Side-chain replacements in an antibody against a Bermanella HPt domain

Target, an HPt domain-containing protein from Bermanella: MSDWPSQLPGLDINQALTQLGGKKNLYLRLMGMFMDGHAQDAEHIRAAANNQDWTSVYEINHALKGVTGNIAATDLYQLCVALDAKLKQENHDVAEELDQMPGAMAQLLESVETVKNLPAE

Starting antibody Fv, with heavy (HC) and light (LC) chains each numbered sequentially: VH: EVQLVESGGGLVQPGGSLRLSCAASGFTFESYYAHWVRQAPGKGLEWVASINLLLETTYYADSVKGRFTISADTSKNTAYLQMNSLRAEDTAVYYCARDSGKYKPFEPGPMDYWGQGTLVTVSS VL: DIQMTQSPSSLSASVGDRVTITCRASQDIYNRLAWYQQKPGKAPKLLIYSATTLQSGVPSRFSGSRSGTDFTLTISSLQPEDFATYYCQQLWFDDTPSTFGQGTKVEIK

In silico complex, binder last:
């Protein structure tokens, strides 16, 4: 039977499956939820920040942090964690995080697409 | 129309057990949380337990850990609270509450719909 | 565990008064605070979430504010139907258990 890779760029599949009790179908469902609701988040976060709508920046990023943590999207997750911590402190000096998010998102989206094409149980 | 109906309350002796049910209609417990909150007579609200219905992860107040178990059957659109080793201080009206989904799917949101509650009395 | 200190425990007011109720969180919870109204024998009703956002169908005389870890519910002109007990709730912030304040009973003067 074809085994899943342990990781892909920006995605620690082994960590995610360990966290999810080995449930590949749940993992695939989380990937679908990510693609349906979060694929545009880097753009939406930037747009909210440009409008100085920091409540929206926090809410979008916090939801993204949750989903990236549960799918073990490690690179994007760490950016979300850094941004979340700054926003909790009312620190709006966040250009470093916002500038890196589009690249991390693009990498993740390619890896998610690869996982969606893997054989499930 | 959104509805939550709690059932299974009643009179029980200390050390006994009860199982509460929360049947939902007018919405589906999708990837959201379900909550149990209780209120002792003349007292305030106390959060008891929650479940993330997608991940099936569970959370408990310290006062009930090890004694209560929250669960759900999404095919029946129903949440449950198994209460074991009941004590007099567990006497309360138990509410089931819907998570609004404002911070879904991995963070609990405010509770926008509540049932009418079911009374649990733990007394000799 | 996050403690919510709600004050006052009760207050007396007349119709038309401005009423202010406060909650203080024992640590930073950002805007993850909700306000509920409960009348005797009834389930609680959500009024405000995210500290300041009014729930759909709630009258505009209710408002919420945040300053650091201090949160305020204001009723700008008290109505007869507003005599009730009010609770704040911190929502699970970074995996901490949810907690309610002890409540504030608003009574007719």
């Amino acid at each position: 039977m074809s085994d899943w890779p342990s990781q892909l760029p920006g995605l620690d599949i082994n960590q995610a499956l360990t966290q999810l009790g080995g449930k590949k179908n749940l993992y695939l469902r989380l990937m679908g939820m990510f693609m349906d609701g979060h694929a545009q988040d880097a753009e939406h976060i930037r747009a909210a920040a440009n409008n100085q709508d920091w409540t929206s920046v926090y809410e979008i990023n916090h939801a993204l942090k949750g989903v990236t943590g549960n799918i073990a999207a490690t690179d994007l997750y760490q950016l979300c964690v850094a941004l979340d911590a700054k926003l909790k402190q009312e620190n709006h000096d966040v250009a470093e995080e916002l500038d890196q998010m589009p690249g991390a998102m693009a990498q993740l989206l390619e890896s998610v697409e690869t996982v969606k094409n893997l054989p499930a149980e | 129309e959104v509805q939550l109906v709690e059932s299974g309350g009643g009179l029980v002796q200390p050390g006994g057990s009860l199982r509460l049910s929360c049947a939902a209609s007018g919405f589906t417990f999708e990837s959201y949380y379900a909550h149990w909150v209780r209120q002792a007579p003349g007292k305030g609200l106390e959060w008891v337990a929650s479940i993330n219905l997608l991940l099936e992860t569970t959370y408990y107040a310290d006062s009930v850990k090890g004694r209560f178990t929250i669960s759900a059957d999404t095919s029946k659109n129903t949440a449950y609270l198994q209460m074991n080793s009941l004590r007099a201080e567990d006497t309360a009206v138990y509410y089931c509450a819907r998570d609004s989904g404002k911070y879904k799917p991995f963070e609990p949101g405010p509770m926008d719909y509540w049932g009418q509650g079911t009374l649990v009395t733990v007394s000799s | 565990d996050i403690q919510m200190t709600q004050s006052p425990s009760s207050l007396s007011a007349s119709v038309g008064d401005r009423v202010t109720i406060t909650c203080r969180a024992s640590q930073d919870i950002y805007n993850r605070l909700a306000w509920y109204q409960q009348k005797p024998g009834k389930a609680p009703k959500l009024l405000i979430y995210s500290a300041t956002t009014l729930q759909s169908g709630v009258p505009s005389r209710f408002s919420g504010s945040r300053s650091g870890t201090d949160f305020t519910l204001t009723i700008s002109s008290l109505q007869p139907e507003d005599f009730a007990t009010y609770y704040c709730q911190q929502l699970w912030f970074d995996d901490t258990p949810s907690t309610f304040g002890q409540g504030t009973k608003v009574e007719i003067k």

All structures and binding effects described here are computed predictions, and none is an experimental measurement.

Problem 1. LC R32 forms a salt bridge with target E59. What does R32->W do to the starting design, our first parent?

Solution. Predicted binding is essentially unchanged, so the parent stays. Tryptophan hydrogen-bonds to target Y58 and rests against Y58 and H62, perhaps making up for the lost charge pair.

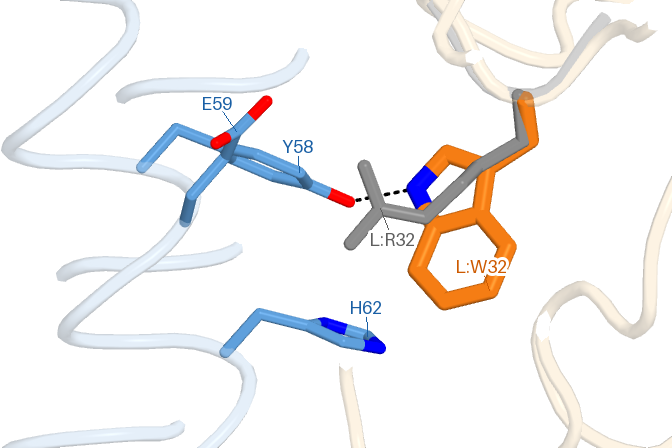
LC R32->W beside target Y58, E59 and H62, with the old side chain gray, the new one orange and target residues blue. Throughout, dashed lines are the polar contacts of just the one model drawn; the text follows the consensus of the predictions, so the two can differ.

Problem 2. LC Y30 lies against target Y58. How does Y30->N fare?

Solution. Predicted affinity decreases sharply, and the mutant cannot be placed reliably on the target. The small, polar amide probably cannot supply the packing surface of a ring.

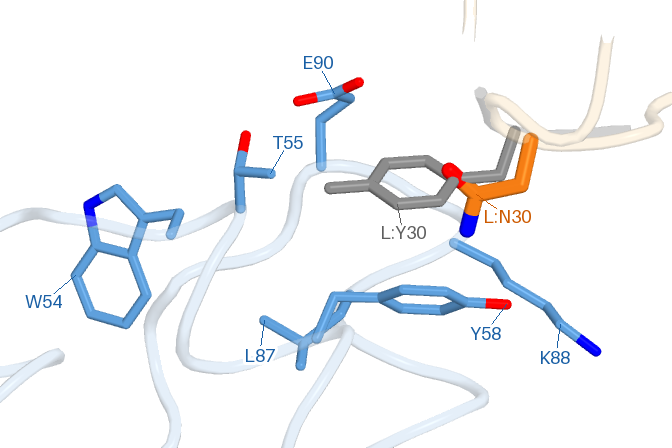
LC Y30->N, overlaid on the parent's pose, near target Y58, L87 and K88.

Problem 3. HC E56 pairs with target K23, HC E107 hydrogen-bonds to target H62, and HC D112 has no stable contact. What follows from E56->D, E107->T and D112->A together?

Solution. The combination is predicted to boost binding greatly and becomes the parent. HC T107 packs against target H62, while HC D56 and A112 make no lasting contact. HC Y32 and K104 now reach target M33 and A63, respectively. Shedding two negative charges may help, but no single replacement can be credited.

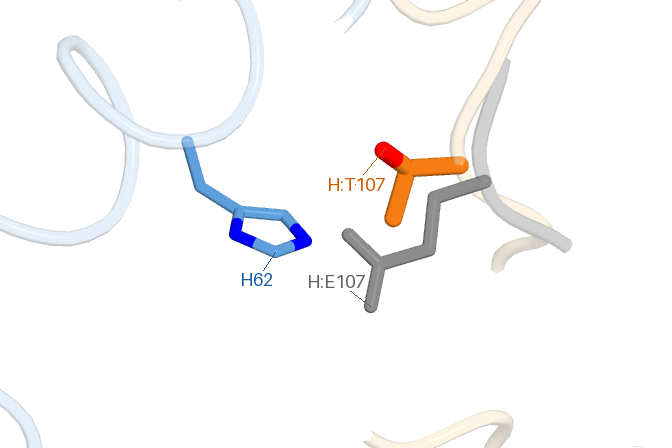
HC E107->T beside target H62.

Problem 4. In this parent, LC Y30 touches target Y58 and K88. What is the effect of Y30->G?

Solution. Predicted binding is much weaker, and the parent is kept. Glycine has no side chain and holds no contact, which again suggests that the ring's packing matters.

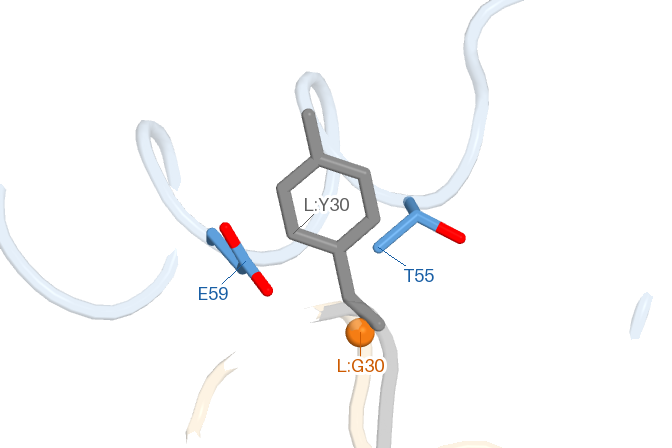
LC Y30->G, with the old binder overlaid on the new pose, near target T55 and E59.

Problem 5. HC T107 rests on target H62, while HC N52 and LC S98 make no stable contact. How do HC N52->S, HC T107->Y and LC S98->T perform?

Solution. This mutant is favored by the calculation and is the new parent. HC Y107 spreads across target H62, K65 and G66, while the other two positions still make no steady contact. HC E30 gains a salt bridge to target R29, though the HC Y32 and K104 contacts disappear. The broad ring plausibly helps, but it is not tested alone.

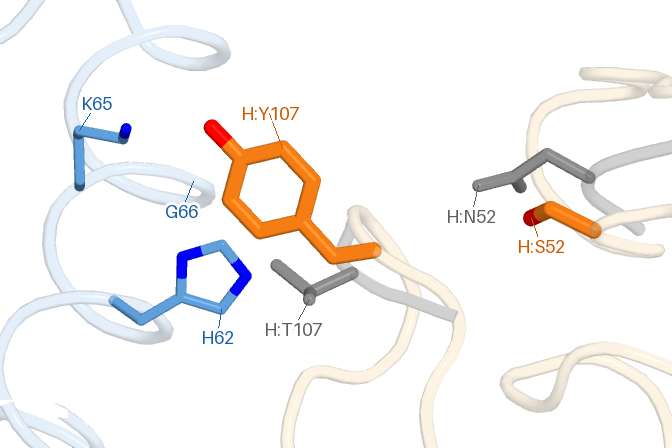
HC T107->Y and N52->S with target H62, K65 and G66.

Problem 6. HC K102 touches target E59, HC Y107 covers target H62, K65 and G66, and LC Y30 meets target Y58, L87 and K88. What comes of HC K102->E, HC Y107->E and LC Y30->F?

Solution. The set is expected to reduce affinity greatly and is dropped. HC E102 puts a negative charge beside target E59, HC E107 reaches only H62, and LC F30 keeps Y58 and K88 but loses L87. Repulsion and reduced packing could both contribute.

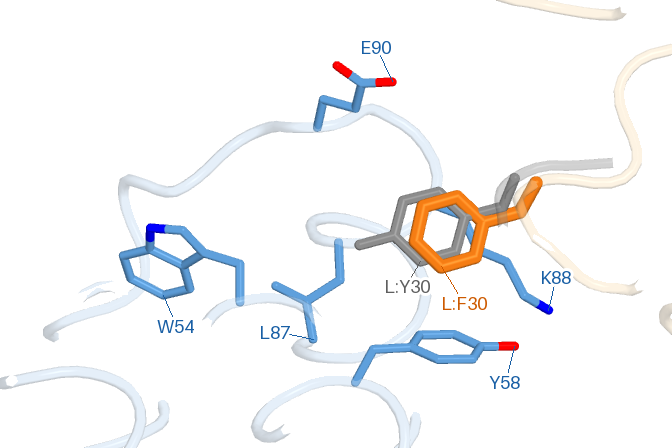
LC Y30->F near target Y58, L87 and K88.

Problem 7. HC Y103 and LC N31 hydrogen-bond to target E59, and Y103 also packs against target E59, H62 and A63. HC Y107 covers target H62, K65 and G66. What do HC Y103->E, HC Y107->L and LC N31->D do?

Solution. They are strongly disfavored by the calculation, which finds no dependable binding pose. Two rings are gone and two acids replace partners of target E59, so lost packing and repulsion are likely causes.

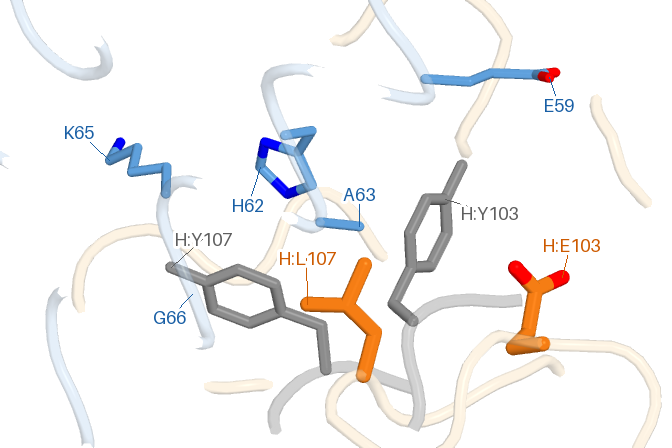
HC Y107->L and Y103->E with target E59, H62, A63, K65 and G66.

Problem 8. HC F29 has no persistent target contact. Does F29->L matter?

Solution. Predicted affinity stays about level, and the parent is retained. Leucine makes no contact either. Elsewhere, HC L55 leaves target L26 and LC R32 loses its hydrogen bond to target H62, apparently at little cost.

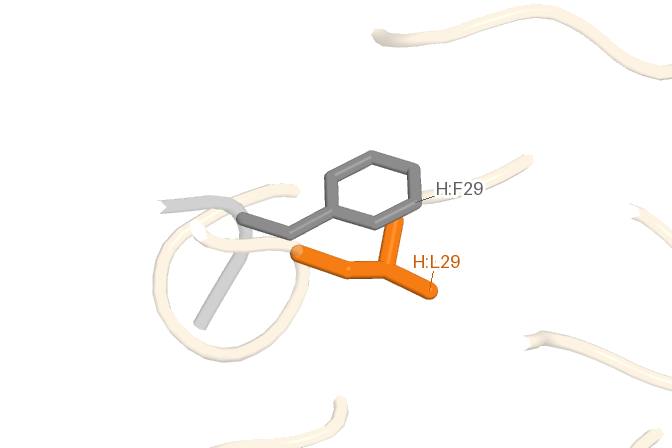
HC F29->L, with no target residue close enough to draw.

Problem 9. HC L54 touches target L26, LC Y30 meets target Y58, L87 and K88, and LC S50 hydrogen-bonds to target E59. How do HC L54->E, LC Y30->L and LC S50->L fare?

Solution. They are predicted to diminish binding severely, leaving no trustworthy pose, and are discarded. A charge beside a nonpolar residue, a missing ring and a lost hydroxyl could each be responsible.

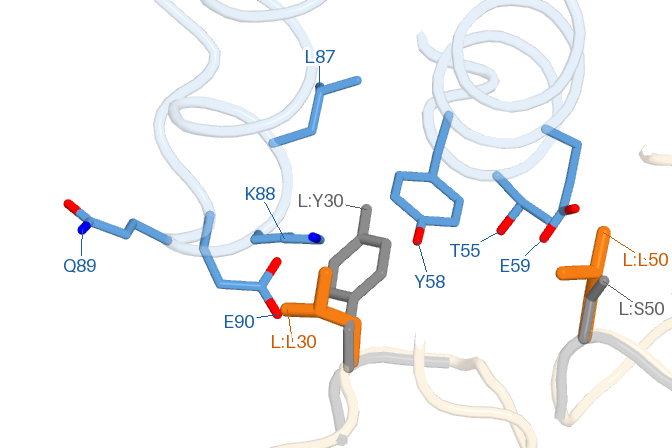
LC Y30->L and S50->L, overlaid on the parent's pose, near target Y58, E59, L87 and K88.

Problem 10. LC N31 and S50 hydrogen-bond to target E59, while LC R32 leans on target Y58 and hydrogen-bonds to H62. What results from LC N31->R, R32->Y and S50->F?

Solution. Predicted binding is weaker, so the parent stands. LC R31 hydrogen-bonds to target T55, LC Y32 bonds to and packs against Y58, and LC F50 touches T55 and Y58. These contacts seem not to repay the hydrogen bonds lost to target E59 and H62.

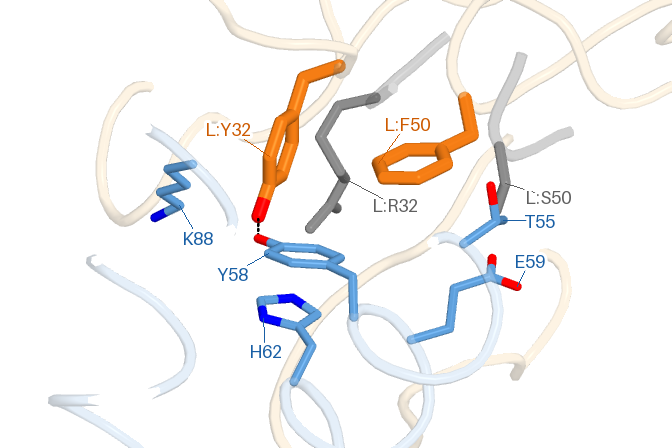
LC R32->Y and S50->F with target T55, Y58, E59 and H62.

Problem 11. HC E30 pairs with target R29, HC K102 touches target E59, and HC P105 sits against target M33. What happens with E30->V, K102->R and P105->Y?

Solution. Predicted affinity decreases steeply, and none is kept. HC R102 gains a salt bridge to target E59 and HC Y105 still touches M33, but HC V30 loses R29. That loss, or removing the proline that may shape the loop, could outweigh the gain.

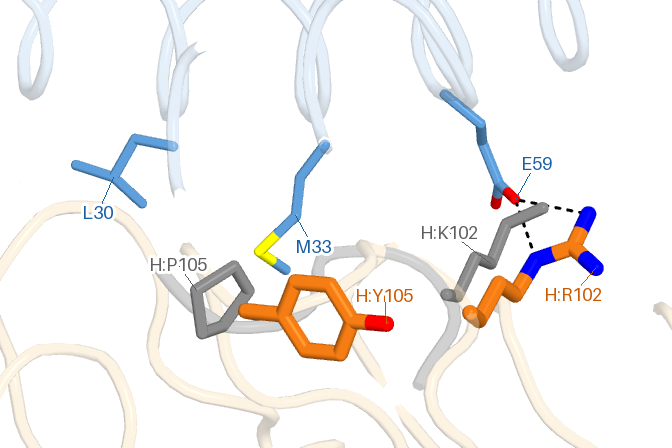
HC P105->Y and K102->R with target L30, M33 and E59.

Problem 12. HC K102 touches target E59, HC F106 nestles among target L30, G66, V67 and N70, and LC D28 only grazes target K88. How do HC K102->R, HC F106->Y and LC D28->P compare with the parent?

Solution. The mutant is disfavored by the calculation and set aside. HC Y106 keeps the same neighbors, HC R102 scarcely reaches target E59, and LC P28 meets target E90. HC Y103 slips off target H62 and A63. That slip, or a hydroxyl in a largely nonpolar site, may explain the decline.

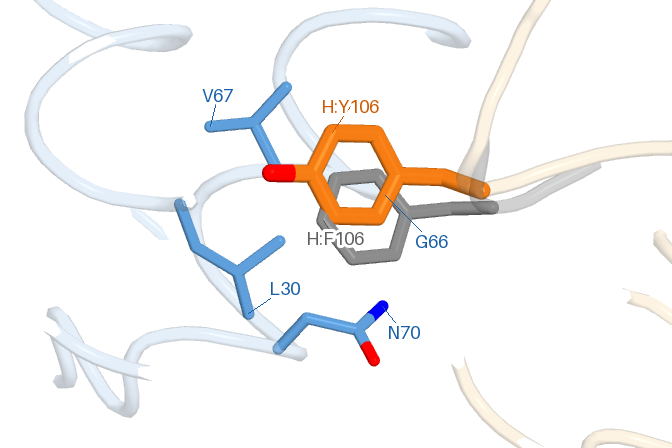
HC F106->Y among target L30, G66, V67 and N70.

Problem 13. HC P105 contacts target M33, HC F106 contacts target L30, G66, V67 and N70, and LC N31 hydrogen-bonds to target E59. What do HC P105->W, HC F106->Y and LC N31->S bring?

Solution. They are expected to reduce affinity substantially, so the parent remains. LC S31 keeps the bond to target E59. HC W105 covers target L30, M33 and V67, while HC Y106 leaves L30 and N70 for A63 and a hydrogen bond to H38. The bulky tryptophan may crowd its neighbor out of place.

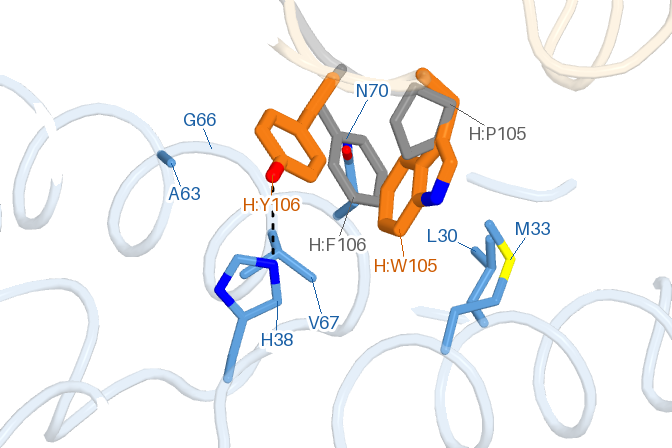
HC F106->Y and P105->W with target L30, M33, H38 and V67.

Problem 14. HC Y103 engages target E59, H62 and A63, LC N31 hydrogen-bonds to target E59, and LC F93 lies against target K88. What is the effect of HC Y103->N, LC N31->H and LC F93->M?

Solution. Predicted binding is far weaker, and the mutant is dropped. LC M93 still touches target K88, but LC H31 moves to T55 and HC N103 makes only a backbone hydrogen bond with H38. Losing the tyrosine's packing and two bonds to target E59 is probably costly.

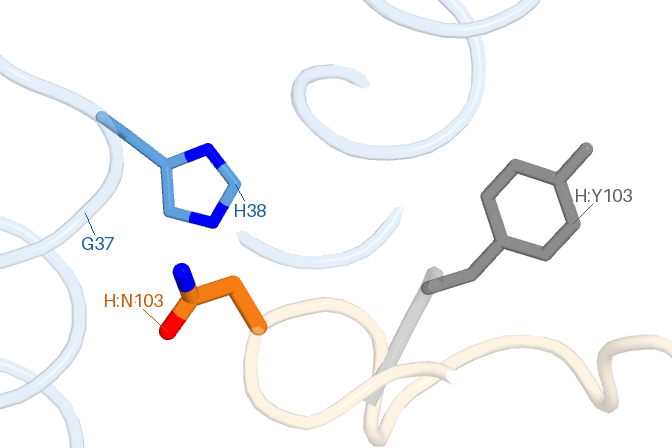
HC Y103->N, with the old binder overlaid on the new pose, near target G37 and H38.

Problem 15. HC K104 has no stable target contact in this parent. What does K104->G do?

Solution. It is expected to enhance affinity, and the mutant becomes the parent. Glycine makes no contact, and some packing by HC L55 and Y103 is lost, so the contacts do not explain the gain. Glycine may let the loop bend more comfortably.

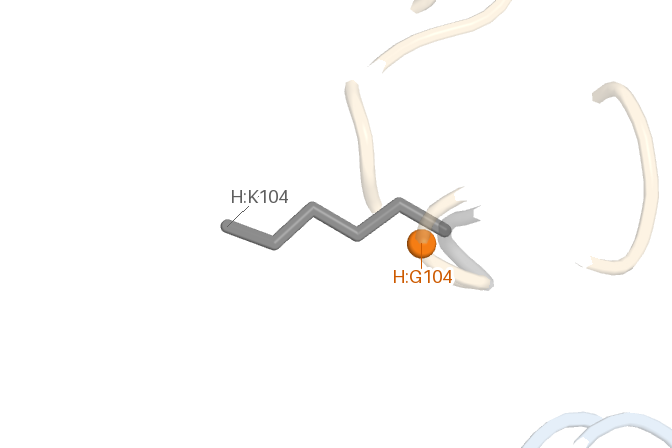
HC K104->G, with no target residue close enough to draw.

Problem 16. HC L54 touches target L26 and R29, HC F106 contacts target L30, G66, V67 and N70, and HC Y107 covers target H62, K65 and G66. How do L54->I, F106->S and Y107->K fare?

Solution. They are predicted to diminish binding greatly and are not adopted. HC I54 keeps both contacts. HC S106 touches target G66 and hydrogen-bonds to N70 but gives up L30 and V67, while HC K107 brings a positive charge near target K65. Lost nonpolar packing and repulsion are plausible causes.

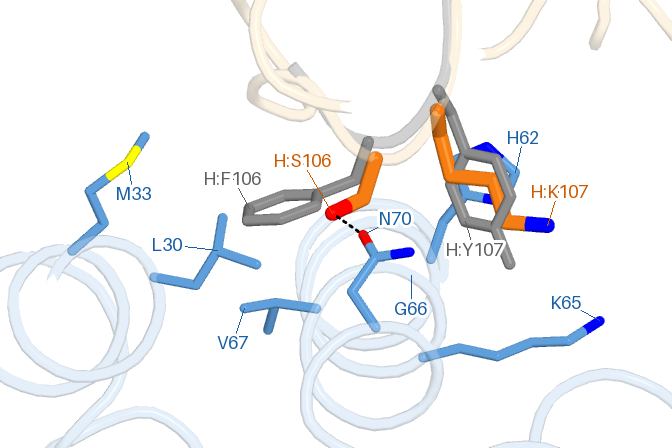
HC F106->S and Y107->K with target L30, H62, K65, G66, V67 and N70.

The best design is mutant 15, whose predicted binding is far stronger than that of the start. It carries HC N52->S, E56->D, K104->G, E107->Y and D112->A, plus LC S98->T.

Its sequence: VH: EVQLVESGGGLVQPGGSLRLSCAASGFTFESYYAHWVRQAPGKGLEWVASISLLLDTTYYADSVKGRFTISADTSKNTAYLQMNSLRAEDTAVYYCARDSGKYGPFYPGPMAYWGQGTLVTVSS VL: DIQMTQSPSSLSASVGDRVTITCRASQDIYNRLAWYQQKPGKAPKLLIYSATTLQSGVPSRFSGSRSGTDFTLTISSLQPEDFATYYCQQLWFDDTPTTFGQGTKVEIK

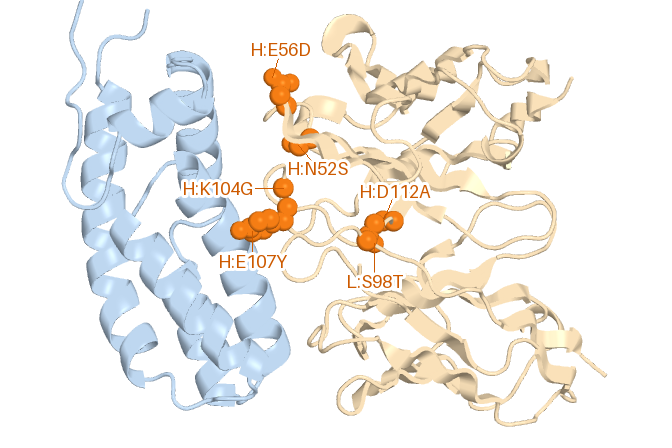
The final complex, with the target pale blue, the binder pale orange and side chains that differ from the start as orange spheres.

Against this target, the predictions favor aromatic side chains lying on its helices: LC Y30 on target Y58, L87 and K88; HC Y103 on H62 and A63; HC F106 among L30, G66, V67 and N70; and HC Y107 across H62, K65 and G66. Only LC Y30 is tested alone, so the case for the others rests on combined replacements.

Around these rings, the calculations favor hydrogen-bond donors for target E59, such as HC Y103 and LC S50, and leucines at HC 54 and 55 for target L26 and L30. The best design also keeps HC P105 against target M33 and HC E30 paired with target R29, and it benefits from glycine at HC 104. The predictions argue against acids near target E59, a positive charge beside target K65, large rings at HC 105, added polarity at HC 106, and small side chains at LC 30.